# Mutating a nanobody against an ASCH domain-containing protein

Target, an ASCH domain-containing protein: MDVWAEVEKLQGKTLKTLAQNKPFDVVLVGTQRVIVRPHVRGVERPIRREAIEDAFGELAMRGELTRSEIQERYSNFNPAYVAAILAALPGVTYSLNPIRLRHQAAR

Starting nanobody (numbered sequentially, not by an antibody scheme): EVQLVESGGGLVQAGGSLGLSCSASGLLSNTAYMGWYRQAPGKQREFVARIFNSGKIDYADTVKGRFTISRDNAKNTVYLQMNSLKPEDTAVYYCSSVNRDADYYWGQGTLVTVSS

A model of the two together, with the target as the first chain:
Amino acid sequence: MDVWAEVEKLQGKTLKTLAQNKPFDVVLVGTQRVIVRPHVRGVERPIRREAIEDAFGELAMRGELTRSEIQERYSNFNPAYVAAILAALPGVTYSLNPIRLRHQAAR
Amino acid sequence: EVQLVESGGGLVQAGGSLGLSCSASGLLSNTAYMGWYRQAPGKQREFVARIFNSGKIDYADTVKGRFTISRDNAKNTVYLQMNSLKPEDTAVYYCSSVNRDADYYWGQGTLVTVSS
Repeated sequence: MDVWAEVEKLQGKTLKTLAQNKPFDVVLVGTQRVIVRPHVRGVERPIRREAIEDAFGELAMRGELTRSEIQERYSNFNPAYVAAILAALPGVTYSLNPIRLRHQAAR
Repeated sequence: EVQLVESGGGLVQAGGSLGLSCSASGLLSNTAYMGWYRQAPGKQREFVARIFNSGKIDYADTVKGRFTISRDNAKNTVYLQMNSLKPEDTAVYYCSSVNRDADYYWGQGTLVTVSS
């Protein structure tokens, strides 16, 4: 899967965080980062491309990844938005308590 | 590299109007959109309005119906017409240009003060 090509399809859409269902816009998917804007306070947040691609790489290799692992390893300040973006990709599902992503390879 | 210069800030009474402008110069060919942001004392910088190269326009909910963003492509200038101003609109207003790589360029800001 070309992860960034799938993320580019999210440009212009509104997503929600996984646990609290807080809406945010995917404003622009650039070559080096994606810009998200939460609806509540409107503070735009840039997220590096590497944060998303490397988190997906671990998710794909292990079959699972938690929001806490995203925070510790890939996105200290934006783990909720990274988790929601990953959950919107093909073959990715999630569960709560804790937020845990799962990747099911195409079968 | 993009340079942005805002102008038009000032003091205005509640209910009044004010127009801001932002002149862009430098390497403009890769611009995806331009827009306006604001920062009130003690708060984080927040989105106000943006205009994409396509002409698509987005507004923050707090300014819809009161503010209008527009662009003059010949002058590389973006405008923000602010009507029905409220004291909570008091902030430093920043012009921004965002390129297709999602890099931000910022002006130095212009102060808008709305007195009650």

All structures and binding outcomes here are computed by a model rather than measured.

## Trial 1

Problem: What follows from the binder mutations Arg50Val in CDR2 and Asn99Ile in CDR3?

Solution: The variant scores far below the start, which remains the working design. Valine cannot keep Arg50's salt bridge to target Glu44, while Asn99 only grazed target Leu28. The model finds no reliable binding arrangement, and either mutation could be responsible.

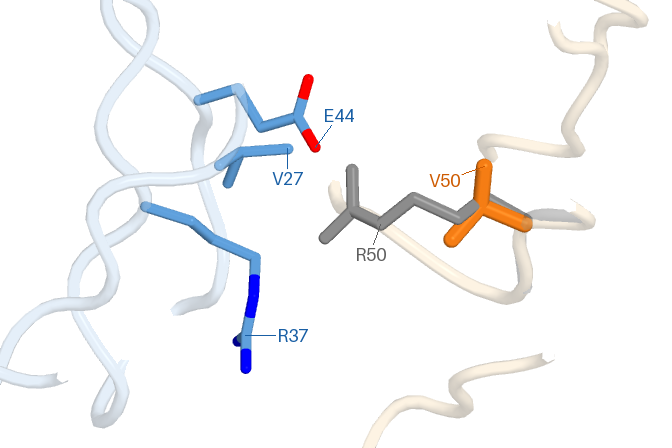
Arg50Val laid onto the earlier pose, with the old side chain gray, the new orange, and target Val27, Arg37 and Glu44 blue. Throughout, dashed lines are the polar contacts of just the one model drawn; the text follows the consensus of the predictions, so the two can differ.

## Trial 2

Problem: How do Phe52Trp in CDR2 and Arg100Lys in CDR3 fare?

Solution: The pair is computed to be favorable and is kept. Phe52 merely brushed target Val27, whereas tryptophan's larger ring rests on both Val27 and Leu28. Binder Ala102 also gains packing on that leucine. Position 100 still only skims target Gly30 and Thr31, so better hydrophobic coverage is the likelier explanation, though neither mutation is isolated.

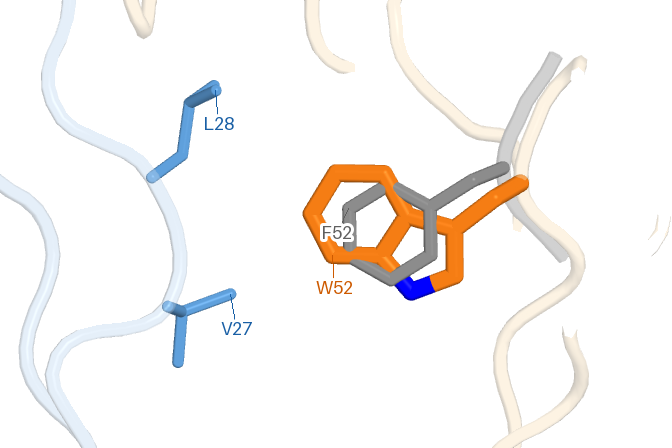
Phe52Trp beside target Val27 and Leu28.

## Trial 3

Problem: What happens when CDR3 takes Asp101Gly, Ala102Phe and Tyr104Phe?

Solution: The predicted effect is strongly negative. The side chains that hydrogen-bonded to target Thr31 (Asp101) and Glu44 (Tyr104) lose that ability. Phenylalanine may also crowd Ala102's place against target Leu28, Arg33 and Ile35, but no dependable structure confirms this.

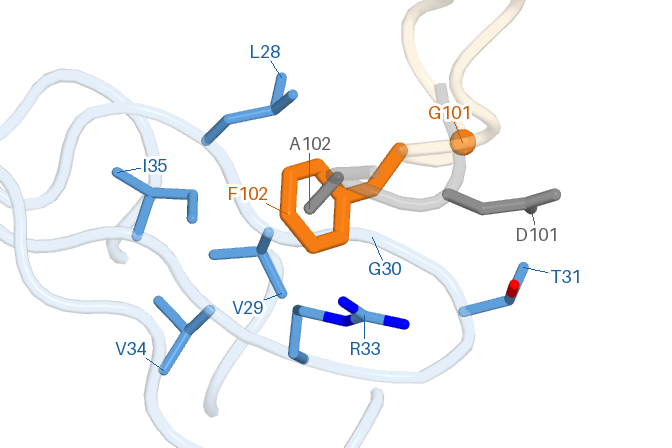
Ala102Phe and Asp101Gly near target Leu28, Thr31, Arg33 and Ile35.

## Trial 4

Problem: How does Trp52Phe with Asp103Thr and Tyr104Met compare?

Solution: It is a much poorer predicted binder, with uncertain placement. The ring over target Val27 and Leu28 shrinks, and threonine cannot form Asp103's salt bridge to target Arg33. Methionine lacks both Tyr104's ring, suited to target Ile35, and its hydroxyl for Glu44.

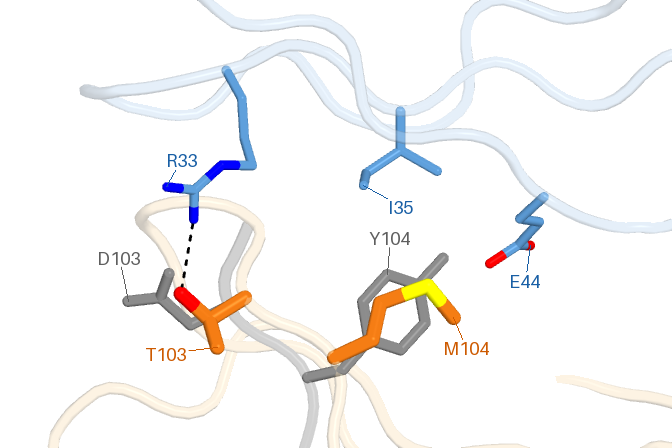
Tyr104Met and Asp103Thr with target Arg33, Ile35 and Glu44.

## Trial 5

Problem: What comes of Ala32Ser in CDR1, together with Arg50His and Asp103Gly?

Solution: By the model, the variant is far less likely to bind. Serine adds polarity where alanine met target Leu28, and the charged partners of target Glu44 and Arg33 both go. Without a trustworthy complex, the cause stays open.

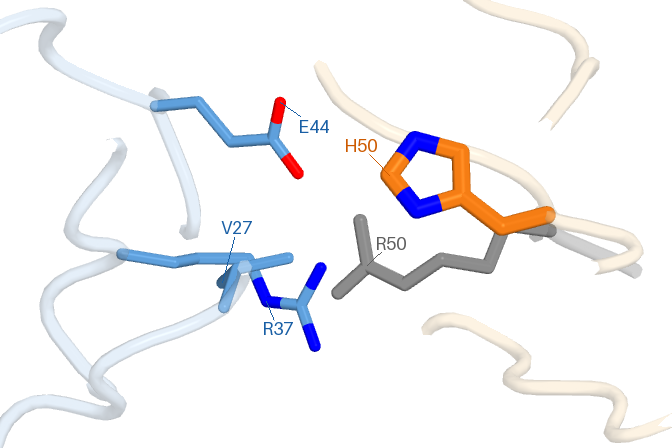
Arg50His near target Val27, Arg37 and Glu44.

## Trial 6

Problem: Where do Tyr33Val in CDR1 and Tyr104His leave the design?

Solution: It scores far below the working design and cannot be placed reliably. Tyr33 lay on target Val27 and Leu28, and Tyr104 on target Ile35 while bonding to Glu44. Smaller replacements plausibly leave these hydrophobic strand residues poorly covered.

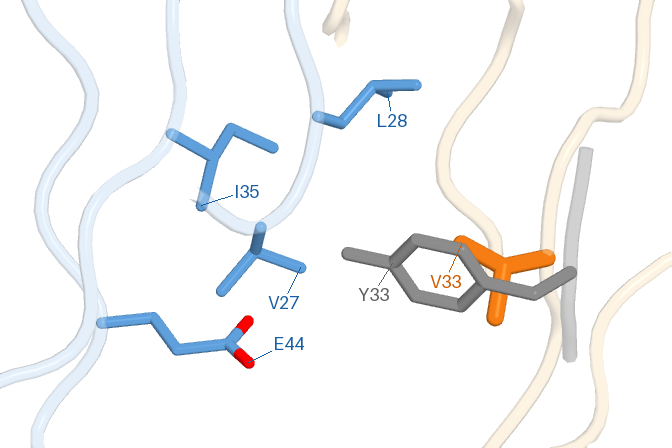
Tyr33Val with target Val27, Leu28, Ile35 and Glu44.

## Trial 7

Problem: What is the effect of Ala102Trp and Asp103Tyr?

Solution: They are computed to be highly unfavorable, leaving the binding geometry unresolved. Tyrosine gives up the salt bridge to target Arg33. Ala102 sat close enough to that arginine for a backbone hydrogen bond, so tryptophan may not fit.

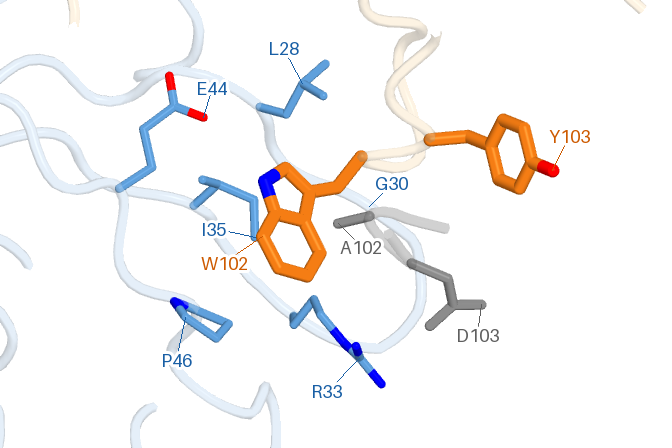
Ala102Trp and Asp103Tyr near target Leu28, Arg33 and Ile35.

## Trial 8

Problem: How does the design respond to Ala32Lys and Asp101Asn?

Solution: It scores far above the working design and replaces it. Lys32 still contacts target Leu28, presumably through its hydrocarbon stem. Asn101 keeps the hydrogen bond to target Thr31, leans on Gln32, and pairs backbones with Gln32 and Arg33. Binder Lys100 gains a backbone bond to target Thr31, and framework Phe47 meets target Glu44. Closer backbone pairing may explain the gain, but neither mutation can take sole credit.

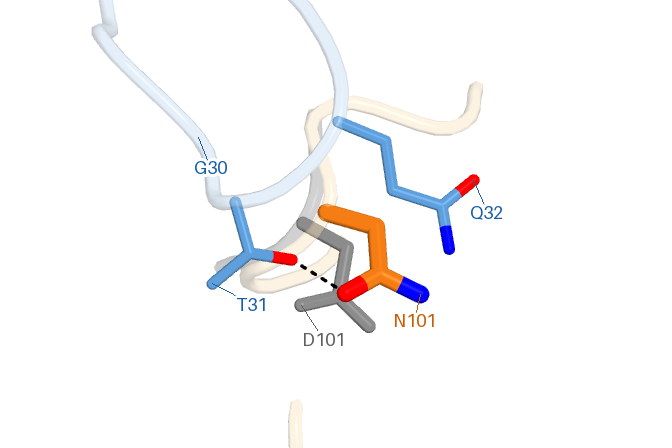
Asp101Asn beside target Gly30, Thr31 and Gln32.

## Trial 9

Problem: What do Tyr33Gln, Arg50Lys and Asp103Gly do together?

Solution: They make a far poorer predicted binder, with no convincing fit. Lysine preserves the charge facing target Glu44, but polar glutamine seems ill suited to target Val27 and Leu28, and glycine offers target Arg33 no side chain.

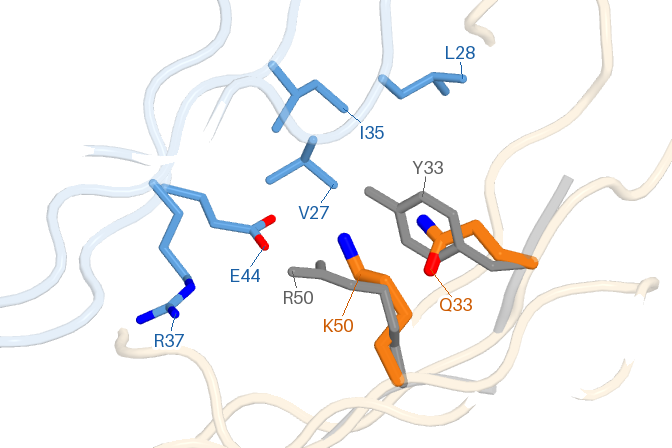
Arg50Lys and Tyr33Gln laid onto the earlier pose, near target Val27, Leu28, Arg37 and Glu44.

## Trial 10

Problem: How do Lys32Leu and Asp103Gln affect the prediction?

Solution: The predicted effect is large and negative. Leucine maintains contact with target Leu28, and the salt bridge to target Arg33 becomes a hydrogen bond. Although binder Asn101 gains a backbone bond to that arginine, binder Tyr33, Phe47 and Arg50 lose packing on target Leu28, Glu44 and Val27, respectively. This suggests a wider loosening.

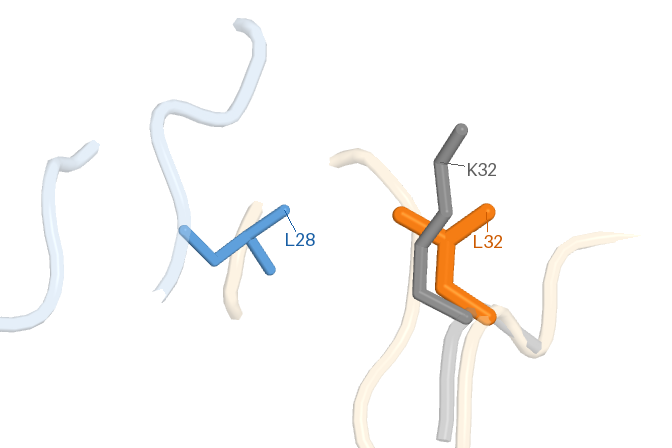
Lys32Leu beside target Leu28.

## Trial 11

Problem: What results from Arg50Ser, Trp52Phe and Asp103Gln?

Solution: The model rates binding as much less likely and settles on no credible arrangement. The charges paired with target Glu44 and Arg33 disappear while the ring covering Val27 and Leu28 shrinks. Their effects cannot be separated.

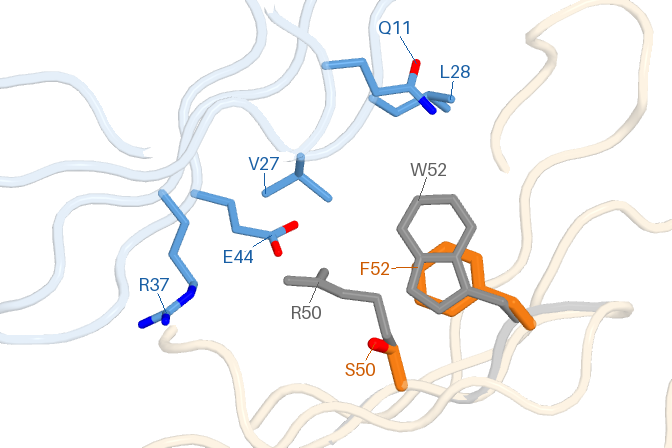
Trp52Phe and Arg50Ser laid onto the earlier pose, near target Val27, Leu28, Arg37 and Glu44.

## Trial 12

Problem: How does Ser54Asn in CDR2 fare alongside Asn101Asp and Asp103Leu?

Solution: The variant scores about level with the working design and is not adopted. Position 54 makes no lasting contact either way. Asp101 still engages target Thr31, Gln32 and Arg33, with less backbone pairing, and binder Ala102 loses its hydrogen bond. Leu103 simply lies against target Arg33, suggesting that the salt bridge is dispensable here.

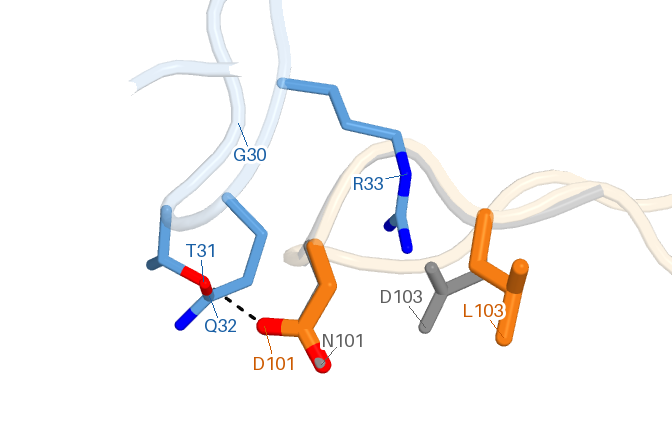
Asn101Asp and Asp103Leu with target Gly30, Thr31, Gln32 and Arg33.

## Trial 13

Problem: What about Tyr33Phe, Asn101Asp and Asp103Glu?

Solution: This is a better predicted binder, and all three carry forward. Phe33 covers target Val27 and Leu28 without needing a hydroxyl. Asp101 retains the bond to target Thr31 and packing on Gln32, while its backbone bonding concentrates on target Arg33. Glu103 hardly reaches that arginine, and binder Ala102 loses its bond to it. These contacts do not clearly explain the gain.

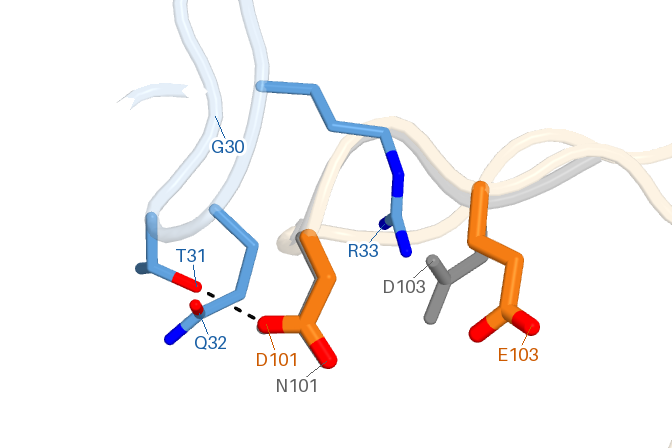
Asn101Asp and Asp103Glu with target Gly30, Thr31, Gln32 and Arg33.

## Trial 14

Problem: What changes with Phe33Leu and Lys100Leu?

Solution: The pair is computed to be very unfavorable and yields no dependable complex. Leu33 may cover target Val27 and Leu28 less well than a flat ring. Lys100 bonded to target Thr31 through its backbone, so the role of its side chain is unclear.

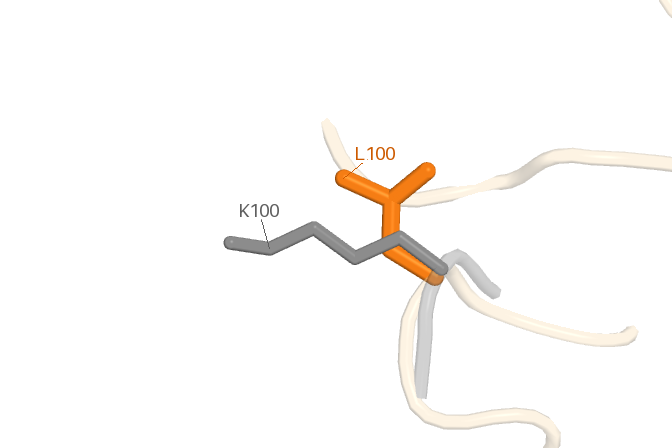
Close-up of the binder's Lys100Leu mutation.

## Trial 15

Problem: How do Phe33Met and Tyr104Arg compare with the working design?

Solution: The variant scores far below it. Met33 only grazes target Val27. Arg104 forms a salt bridge with target Glu44 but gives up tyrosine's packing on Ile35 and Pro46. Binder Val98 picks up target Ile35, while binder Phe47 loses target Glu44. The new contacts apparently cannot replace the aromatic packing.

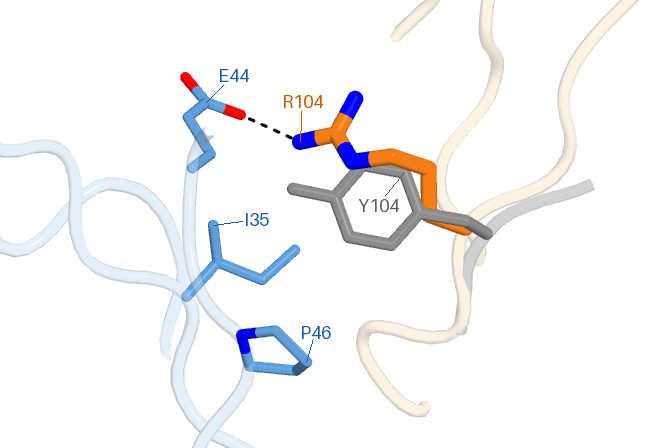
Tyr104Arg beside target Ile35, Glu44 and Pro46.

## Trial 16

Problem: What follows from Phe33Asn, Ala102Phe and Glu103Ser?

Solution: Binding is far less likely by the model, which cannot place the variant securely. Glu103 had little contact to lose. Likelier causes are polar asparagine facing target Val27 and Leu28, and added bulk where Ala102 nestled against target Leu28, Arg33 and Ile35.

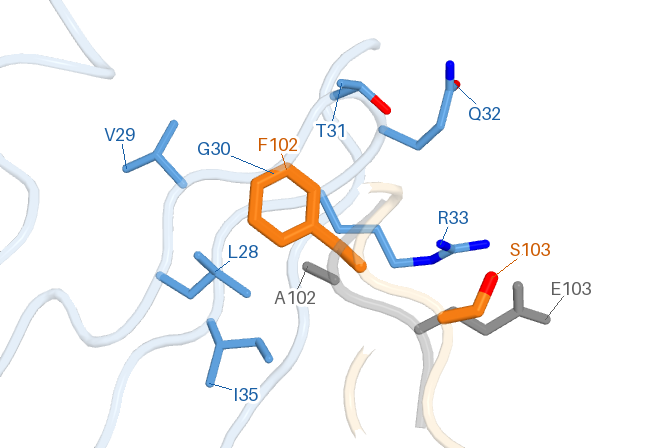
Ala102Phe and Glu103Ser laid onto the earlier pose, near target Leu28, Arg33 and Ile35.

## Trial 17

Problem: What happens with Asn30Asp in CDR1, plus Arg50Ile and Ser54Asp?

Solution: The predicted effect is positive, and all three are kept. Arg50 paired with target Glu44 but also sat near the like-charged Arg37. Ile50 only brushes target Val27 and Arg37, so relief from repulsion may offset the lost bridge. Positions 30 and 54 make no persistent contact before or after, though their new negative charges could contribute from a distance.

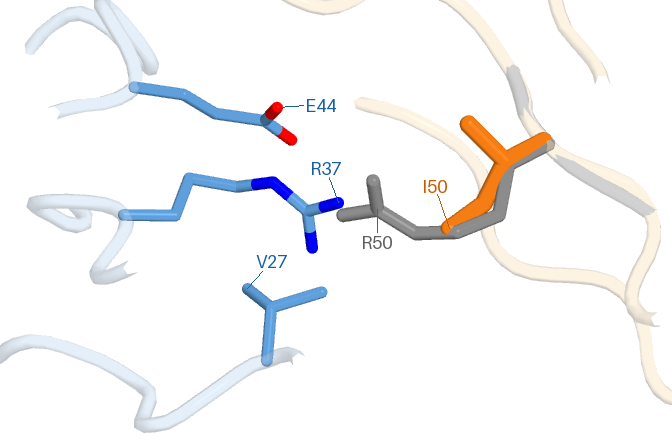
Arg50Ile near target Val27, Arg37 and Glu44.

## Trial 18

Problem: How do Trp52Phe and Asp101Gly fare together?

Solution: They give a much poorer predicted binder that sits differently on the target. Position 52 leaves target Val27 and Leu28 for Arg73 and Tyr74. Position 101 abandons target Thr31, Gln32 and Arg33 and just skims Glu53. Trimming both side chains probably unsettles the original site.

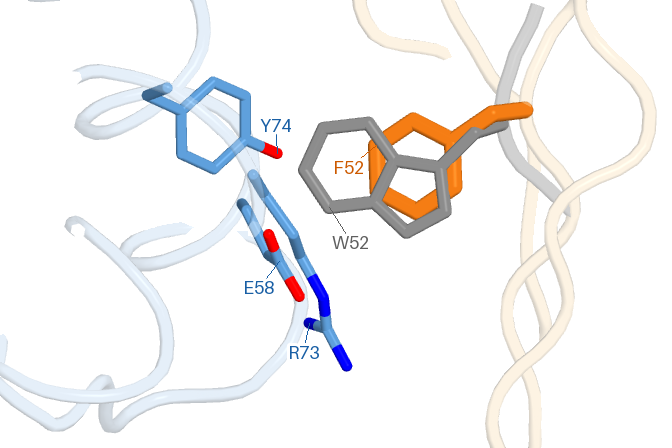
Trp52Phe, with the old binder laid onto the new pose, near target Glu58, Arg73 and Tyr74.

## What the predictions favor

The best design comes from trial 17 and scores far above the start. It carries Asn30Asp, Ala32Lys, Tyr33Phe, Arg50Ile, Phe52Trp, Ser54Asp, Arg100Lys and Asp103Glu, and its interface is confidently predicted.

Final sequence: EVQLVESGGGLVQAGGSLGLSCSASGLLSDTKFMGWYRQAPGKQREFVAIIWNDGKIDYADTVKGRFTISRDNAKNTVYLQMNSLKPEDTAVYYCSSVNKDAEYYWGQGTLVTVSS

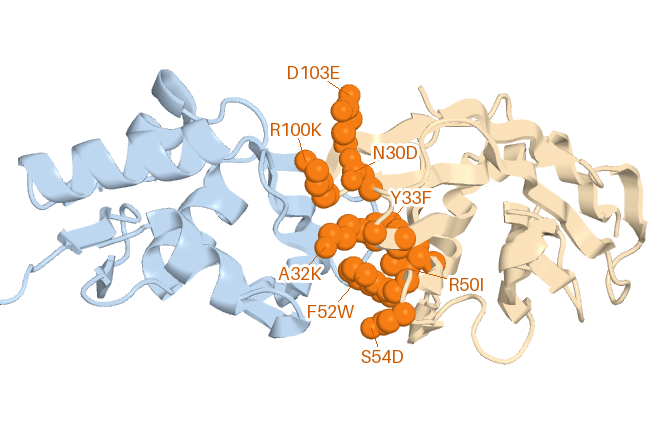
The final complex, with the target pale blue, the binder pale orange, and side chains that differ from the start as orange spheres.

The predictions favor aromatic cover for target Val27 and Leu28, supplied by binder Phe33 and Trp52, with Lys32 alongside. In CDR3, they favor backbone bonding along target Thr31 to Arg33, with aspartate or asparagine at 101 and a small alanine at 102. Binder Tyr104 suits its site by combining packing on target Ile35 and Pro46 with a hydrogen bond to Glu44. Framework Tyr37, Gln44 and Phe47, never varied, hold the target loop from Gly42 to Glu44.

Salt bridges from binder positions 50 and 103 appear optional, although many combinations that altered them scored poorly. Because mutations always came in groups, individual preferences remain inferences. The predictions argue against losing the rings at 33 or 104, shrinking Trp52, placing glycine at 101, or adding bulk at 102.